# Varying a nanobody against a putative glutathione-dependent formaldehyde-activating enzyme

The target was a putative glutathione-dependent formaldehyde-activating enzyme from Actinomycetes.

Target sequence: MSTTDTPSSSSPSLSASPRTRTRTGHCLCGSISYRFDAEPVATVVCHCGHCQRHTGSAFSVNVLVPRHSLHVEGTPKTVQTTGVENGNLRDRQFCGDCGTPIFTVLHEQPDLVIVKAGTLDDRTGIEPSAEVWRRRAQDWIAPAAHRPLFEGDLT

Starting nanobody, numbered sequentially along the chain: QVQLQESGGGLVQAGGSLRLSCTTSGFTLGILRESWFRQAPGEEREFVGAIFVLSGVTYYADSVKGRFTISRDNAKNTFYLQMNSLKTEDTAVYYCAAGNFKAPLGFETEDYNYWGQGTQVTVSS

Predicted complex (target, then binder):
């Protein structure tokens, strides 16, 4: 199901342009795999508590892609969480066979989906441009010297 | 409140170049993308191009692709539209626009929260 707006002939599509390469990924066991053709609109480090719990790590590296560019094989399981401070609903998706966290669906921005960077087949060239929820970061993680931002979420 | 202000409009000969600027002020933390639109007399406002603030990824309307370039100076909270190889068809009022993280991600006028007042670009033959 593409974005069904009939664009004017002059307007681009987020799912098609600028298309320079297809990126792919999969969970640890391979039961869930995906591809997307659009460039990510952002890559961010998230320090929030839910990201720490979902990934079992000190933070999550979240690749934000246009939802309509993402094609998934297999069916992830979903846990819905509510943000402690902002009330935002998130569908946190993972493989039911191996447990790998793979996606987060953002109810406050349904045109985007988060792909967990560690599940990408080619993880080279991942360069986060921001950190979010920095006030929740583990004390031993210093901020990157030239990364712009680390208050709450992207809103 | 977020405020946008365009500058750099004017009169230019066909084949020439012009650079528009849009300065963003106020609370800008939640702005995800910044865009240019234009409106010719008697026409609807049309999408020209966009930049995603955090990735630098750009998108352009087919009519300007290869001729126009959007860039951003993060230190100044300013983004630009470089217009090269201008044609008389490019004559319009140019508007900058911004969408916050919660705005829909389409490239229609309804998908943007904040708008500038517009600057006139006139391309003479």
């Amino acid at each position: 199901m593409s974005t069904t707006d009939t664009p004017s002939s002059s307007s681009p599509s987020l799912s098609a342009s600028p298309r320079t390469r297809t990126r792919t990924g999969h969970c640890l066991c391979g039961s869930i795999s995906y591809r997307f053709d659009a460039e990510p609109v952002a890559t961010v480090v998230c320090h929030c508590g839910h990201c720490q719990r979902h990934t079992g790590s000190a933070f999550s590296v979240n690749v934000l892609v246009p939802r309509h560019s993402l094609h998934v094989e297999g069916t992830p399981k979903t846990v819905q969480t509510t943000g402690v401070e902002n009330g935002n609903l998130r569908d946190r998706q993972f493989c039911g066979d191996c447990g790998t966290p793979i996606f987060t669906v953002l109810h406050e921005q349904p045109d985007l989906v988060i792909v967990k960077a560690g599940t990408l087949d080619d993880r080279t060239g991942i360069e986060p441009s921001a950190e979010v929820w920095r006030r929740r970061a583990q004390d031993w993680i210093a901020p990157a010297a030239h990364r712009p931002l680390f208050e709450g979420d992207l809103t | 409140q977020v405020q946008l202000q365009e500058s750099g409009g004017g009169l230019v000969q066909a084949g020439g170049s012009l650079r528009l600027s849009c300065t963003t002020s106020g609370f800008t933390l939640g702005i995800l993308r910044e865009s240019w639109f234009r409106q010719a007399p008697g026409e609807e406002r049309e999408f020209v191009g966009a930049i995603f603030v955090l990735s630098g990824v750009t998108y352009y309307a087919d009519s300007v692709k290869g001729r126009f370039t959007i860039s951003r100076d993060n230190a100044k909270n300013t983004f630009y539209l470089q217009m090269n190889s201008l044609k008389t068809e490019d004559t319009a009022v140019y508007y900058c626009a911004a969408g916050n993280f919660k705005a829909p991600l389409g490239f229609e006028t309804e998908d943007y929260n904040y708008w500038g007042q517009g600057t006139q670009v006139t391309v003479s033959s």

All structures and binding outcomes described here were computed rather than measured.

## Trial 1: Y59T and L105Q

Y59T in CDR2 and L105Q in CDR3 were together predicted to impair binding relative to the starting design, which was kept. Tyr59 had rested against target Pro12, Leu14 and Ser17. Leu105 had contacted target Leu14, Asp111 and Leu112, with a hydrogen bond from its backbone to Asp111. The variant could not be placed reliably, but a smaller threonine and a polar glutamine plausibly covered these largely nonpolar partners less well.

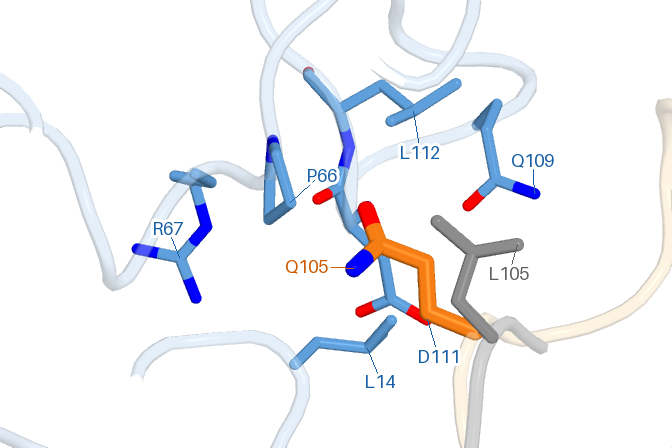
L105Q laid onto the earlier design's pose, with the old side chain gray, the new one orange, and target residues including Leu14, Asp111 and Leu112 blue. In every panel, a dashed line is a polar contact in that particular model; a bond that most other predictions lack is treated as absent in the text.

## Trial 2: L29R, N100G and F101W

With L29R in CDR1 and N100G and F101W in CDR3, the nanobody was predicted to bind more tightly, and all three replacements were carried forward. Leu29 had only grazed target Leu154, whereas the longer Arg29 hydrogen-bonded to the backbone of target Leu149 and lay against Phe150. Position 100 made no lasting contact in either form.

Trp101 retained target Leu64, Leu154, Thr155 and the backbone hydrogen bond to Gln109, but gave up packing with Leu106, Glu108, Gln109 and Leu112. Binder Leu105 gained contact with Gln109. The arginine's hydrogen bond may have helped, though no replacement was tested alone.

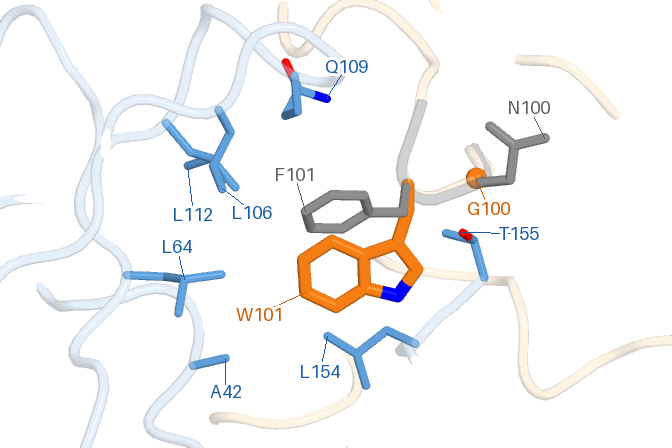
F101W and N100G near target Leu64, Gln109, Leu154 and Thr155.

## Trial 3: F27P

F27P in CDR1 left predicted binding about the same and was not adopted. Phe27 had brushed target Thr155, and proline made no persistent contact, while binder Trp101 regained target Leu112. The aromatic ring at this peripheral position apparently contributed little.

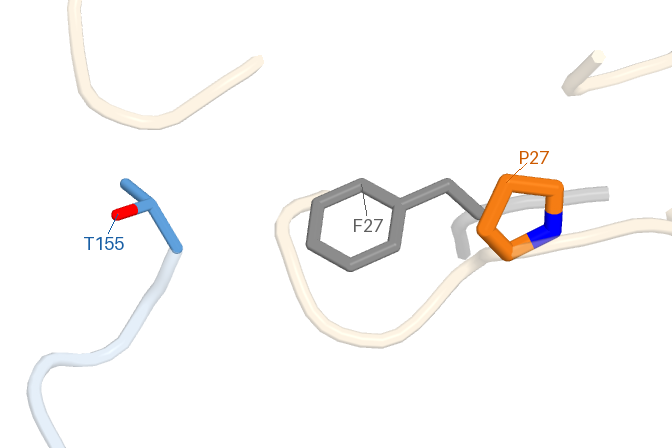
F27P beside target Thr155.

## Trial 4: P104G and L105N

The adjacent CDR3 replacements P104G and L105N were expected to reduce affinity sharply and were dropped. Pro104 had lightly touched target Asp111, while Leu105 had nestled among target Leu14, Gln109, Asp111 and Leu112. No dependable complex emerged. Glycine may have loosened a loop that proline restrained, and polar asparagine probably suited the two target leucines poorly.

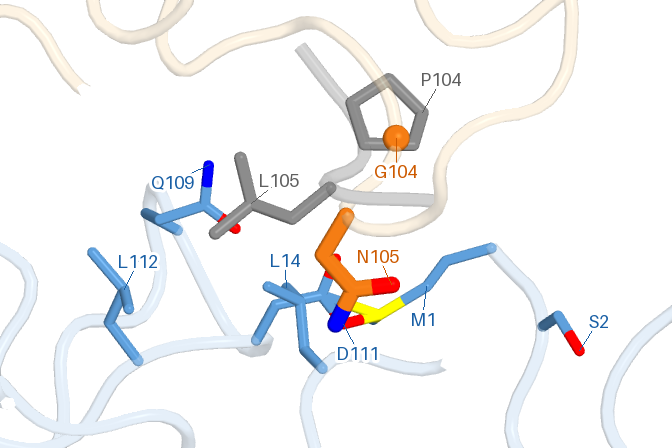
L105N and P104G laid onto the earlier pose, with target Leu14, Gln109, Asp111 and Leu112.

## Trial 5: R29W, Y59L and F107Y

Combining R29W, Y59L and F107Y, one in each CDR, gave a variant predicted to bind far more weakly than the best design so far. Its placement was uncertain, leaving only the old contacts as a guide. Arg29 had hydrogen-bonded to the backbone of target Leu149, and Tyr59 and Phe107 had both covered target Pro12 and Leu14. Removing one ring from that nonpolar patch and adding a hydroxyl to the other could have hurt, as could losing the arginine.

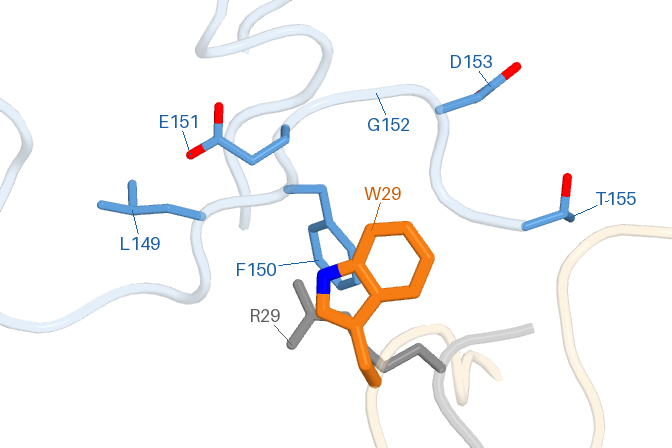
R29W near target Leu149, Phe150, Glu151 and Asp153.

## Trial 6: R29L, G30S and Y112F

R29L and G30S in CDR1, with Y112F in CDR3, were predicted to impair binding severely, so the combination was set aside. The variant had no trustworthy bound arrangement. Leucine could not supply Arg29's side-chain hydrogen bond to target Leu149, and serine may have restricted the backbone at Gly30, which had skimmed target Leu154. Binder Tyr112 had made no stable target contact. The three effects could not be separated here.

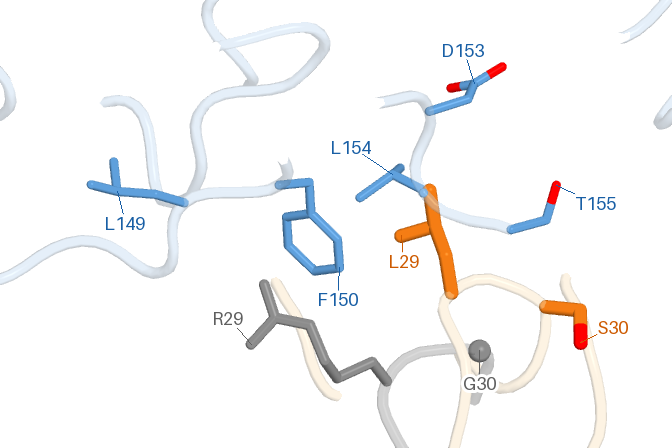
R29L and G30S laid onto the earlier pose, with target Leu149, Phe150 and Leu154.

## Trial 7: Y59T and L105I

Pairing Y59T with L105I was expected to reduce affinity greatly, and neither was kept. Threonine removed the ring that had met target Pro12 and Leu14. Isoleucine remained hydrophobic, but its branch nearer the backbone might have disturbed the fit against target Leu14 and Leu112 or the backbone hydrogen bond to Asp111. The modelled complex was too uncertain to confirm either idea.

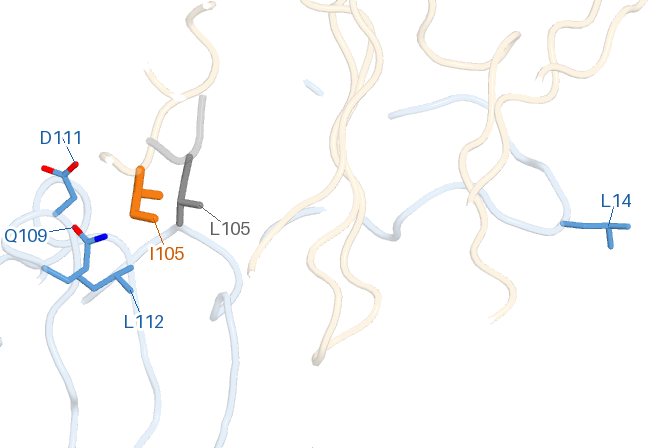
L105I among target Leu14, Gln109, Asp111 and Leu112.

## Trial 8: Y59F and A103G

Y59F in CDR2 and A103G in CDR3 were predicted to make the nanobody bind much more weakly and were discarded. Tyr59 had contacted target Pro12 and Leu14, and Ala103 had hydrogen-bonded through its backbone to target Gln109. The new residues could in principle do the same, yet no convincing placement was found. Either the missing hydroxyl or added loop flexibility may have mattered.

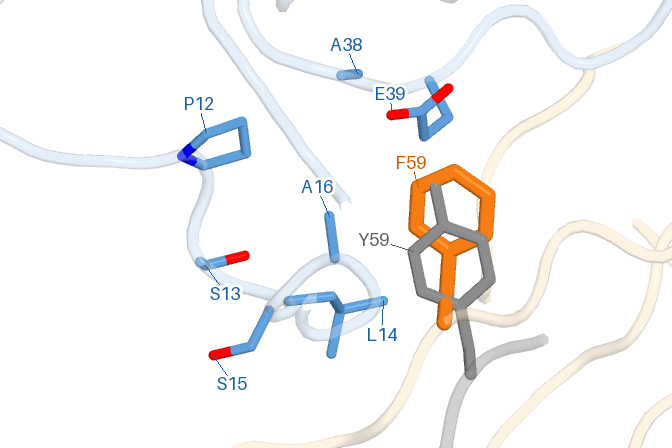
Y59F near target Pro12, Ser13, Leu14 and Glu39.

## Trial 9: N113D

On its own, N113D in CDR3 was predicted to impair binding greatly, so Asn113 stayed. The asparagine had no sustained target contact, and the variant's position on the target was unresolved, so contacts did not explain the result. An effect of the new negative charge on the loop was one possibility.

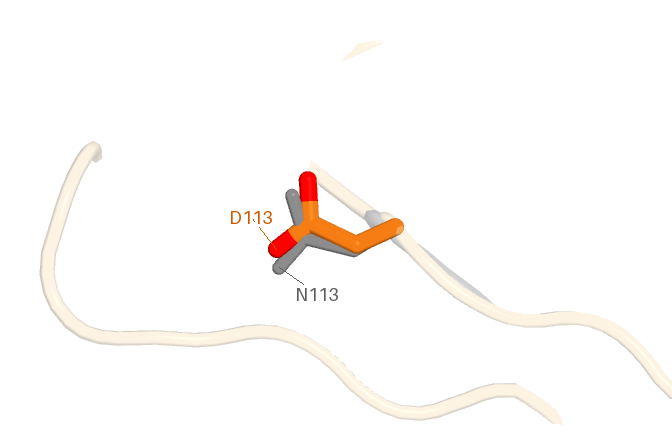
N113D laid onto the earlier pose, with no target residue close enough to draw.

## Trial 10: F27M and Y59L

The variant carrying F27M and Y59L was predicted to bind more weakly, leaving the best design so far unchanged. Met27 lost phenylalanine's faint contact with target Thr155. Leu59 only grazed target Leu14, where tyrosine had covered both Pro12 and Leu14. Binder Phe47 also lost target Ser11, and binder Trp101 lost Thr155. Because position 27 had tolerated proline, thinner coverage at position 59 seemed the likelier cause.

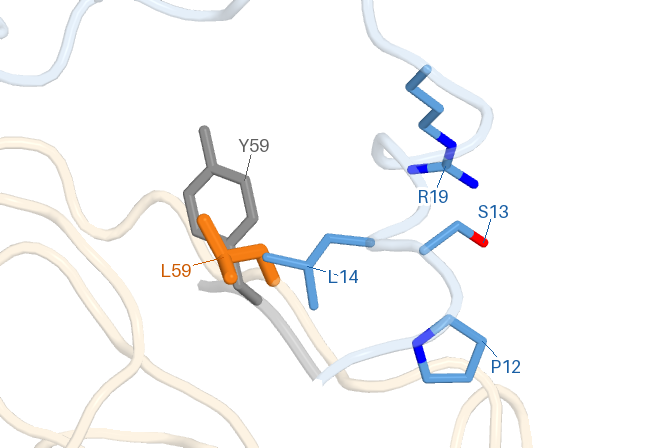
Y59L with target Pro12, Ser13, Leu14 and Arg19.

## Trial 11: L32F and G99A

L32F in CDR1 and G99A in CDR3 were expected to enhance affinity greatly, and both entered the best design so far. Leu32 had scarcely reached target Leu112, whereas Phe32 settled against Val41, Ala42 and Leu112, all nonpolar residues on the target's strands. Position 99 had no regular target contact before or after.

Binder Trp101 added packing with target Leu106, Gln109 and Leu112, although binder Arg29 lost target Phe150. The larger ring plausibly filled spare hydrophobic space, and alanine may have steadied CDR3, but their shares of the gain remained unknown.

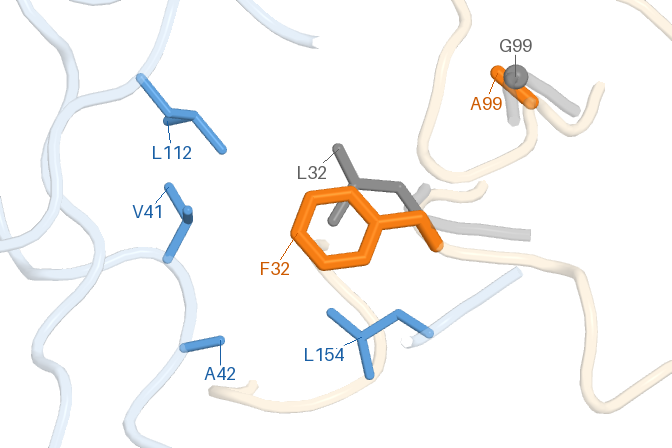
L32F and G99A with target Val41, Ala42, Leu112 and Leu154.

## Trial 12: F32Y and F107T

Together, F32Y and F107T were predicted to impair binding severely and were not retained. Tyr32 kept target Val41 but lost Ala42 and Leu112, and Thr107 kept target Pro12 but lost Leu14. The nanobody shifted, separating its Phe47 from target Ser11 and Pro12, and its Phe52 from Leu14. New contacts with target Pro40, Pro66 and Phe150 evidently did not compensate. Both replacements brought hydroxyl groups to nonpolar surfaces, a likely reason for the poorer fit.

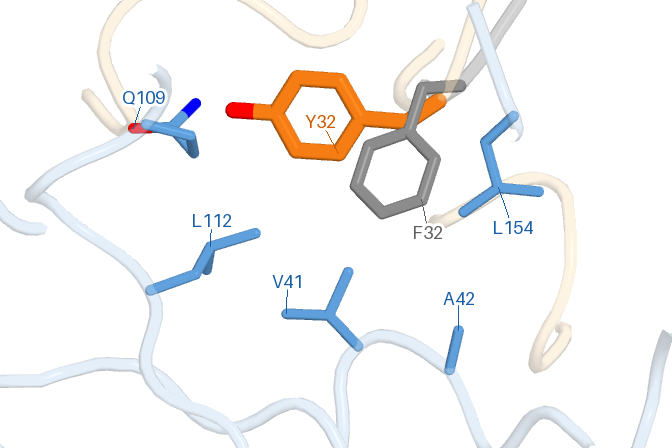
F32Y with target Val41, Ala42, Gln109, Leu112 and Leu154.

## Trial 13: Y112F

Y112F alone, in CDR3, was predicted to improve binding and was carried forward. Neither ring at binder position 112 touched the target consistently, suggesting an indirect effect. Binder Tyr59 gained a hydrogen bond to the backbone of target Leu14, while binder Phe32 lost target Val41 and binder Phe47 lost target Ser11. The result hinted that the CDR1 replacements had caused the loss in trial 6, although the surrounding sequence had since changed.

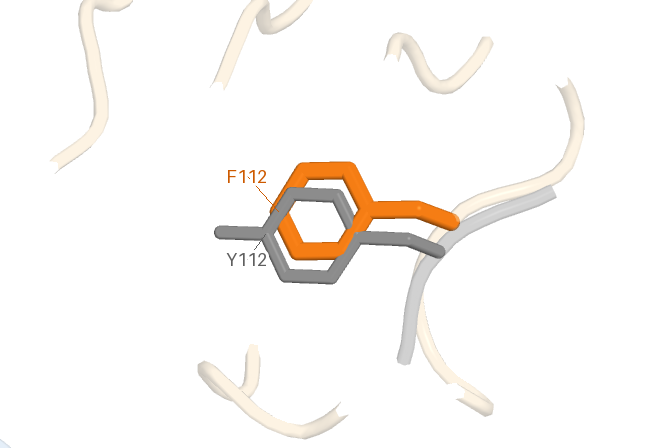
Y112F, with no target residue near enough to be shown.

## Trial 14: F32Y

Tested by itself, F32Y was expected to reduce affinity sharply, so phenylalanine remained. In the best design so far, Phe32 lay against target Leu112 and Leu154. Tyr32 left Leu112, contacted target Phe150 and Leu154, and hydrogen-bonded to the Leu154 backbone. Meanwhile, binder Tyr59 lost its bond to target Leu14. Tyrosine had abandoned target Leu112 in trial 12 too, suggesting that this hydrophobic contact was worth more than a new hydrogen bond.

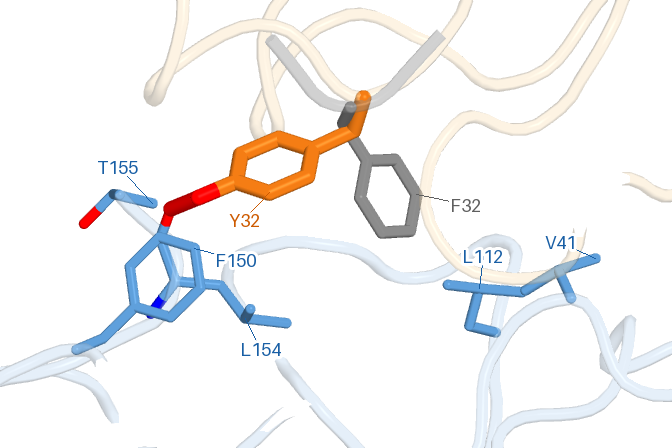
F32Y near target Leu112, Phe150 and Leu154.

## Trial 15: L105Y

With L105Y in CDR3, the nanobody was predicted to bind far more weakly, and leucine was kept. Tyr105 still met target Asp111 and Leu112 but lost Leu14, Gln109 and the backbone hydrogen bond to Asp111. Binder Phe47, Phe52 and Leu54 lost target Pro12, Leu14 and Leu154, respectively, while binder Phe32 gained target Ala42. The ring was probably too bulky for leucine's niche and unsettled its neighbours.

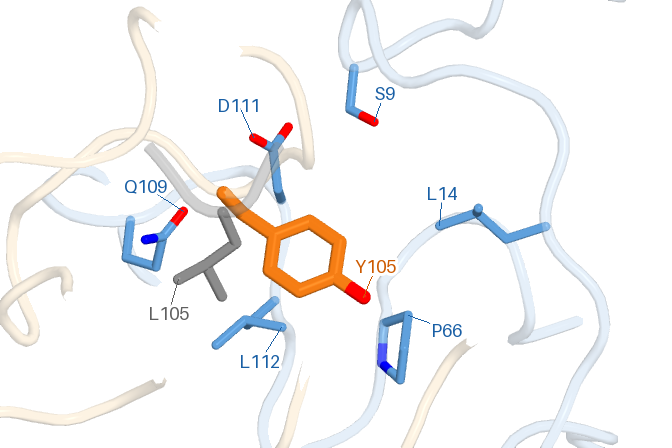
L105Y among target Leu14, Gln109, Asp111 and Leu112.

## Trial 16: F52I

The CDR2 replacement F52I was predicted to impair binding greatly and was left out. Phe52 had bridged target Leu14 and Val41, but the shorter isoleucine reached only Val41. Binder Phe32 also lost target Leu112 and Leu154, and binder Leu54 exchanged target Ala42 for Phe150. New contacts from binder Ser55 and Lys102 apparently could not make up for a ring spanning two segments of the target.

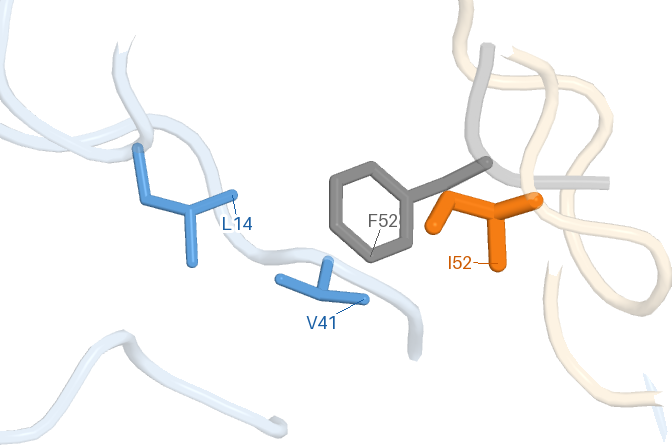
F52I with target Leu14 and Val41.

## The final design

The overall best was the design from trial 13, carrying L29R, L32F, G99A, N100G, F101W and Y112F. It was predicted to bind far more tightly than the starting nanobody, with a confidently modelled interface.

Final sequence: QVQLQESGGGLVQAGGSLRLSCTTSGFTRGIFRESWFRQAPGEEREFVGAIFVLSGVTYYADSVKGRFTISRDNAKNTFYLQMNSLKTEDTAVYYCAAAGWKAPLGFETEDFNYWGQGTQVTVSS

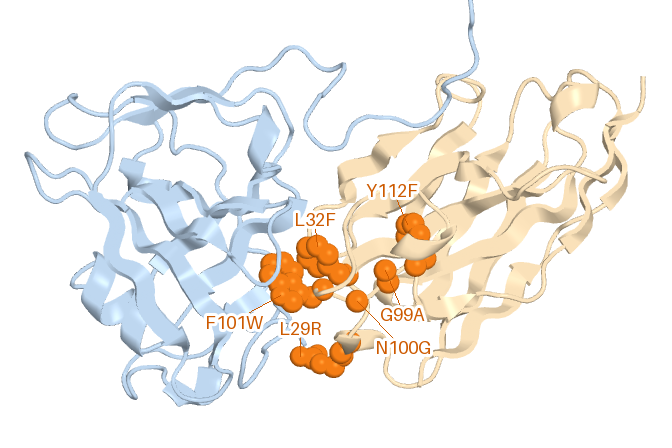
The whole final complex, with the target pale blue, the binder pale orange, and side chains that differ from the start as orange spheres.

## What this target wants from a binder

The predictions favored aromatic cover for the target loop containing Pro12 and Leu14, supplied by binder Phe47, Phe52, Tyr59 and Phe107. At binder position 105 they favored leucine, which spanned target Leu14 and Leu112 while its backbone bonded to Asp111. Phe32 and Trp101 served the hydrophobic surface around target Leu112 and Leu154, although each arrived with other replacements.

Hydrogen bonds surrounded this packing. The backbones of binder Trp101 and Ala103 engaged target Gln109, and binder Arg29, Ser55, Tyr59 and Asp62 reached the target's backbone. Away from direct contact, the predictions preferred phenylalanine to tyrosine at binder position 112, and asparagine to aspartate at 113.

The clearest replacements to avoid were F32Y, F52I, L105Y and N113D, each predicted to weaken binding greatly on its own. Every variant that replaced Tyr59 or Phe107, or put an amide side chain at 105, also fared worse, though always with accompanying changes. Overall, the predictions favored nonpolar side chains of closely matched size and shape at the centre of the interface, even over an extra hydrogen bond.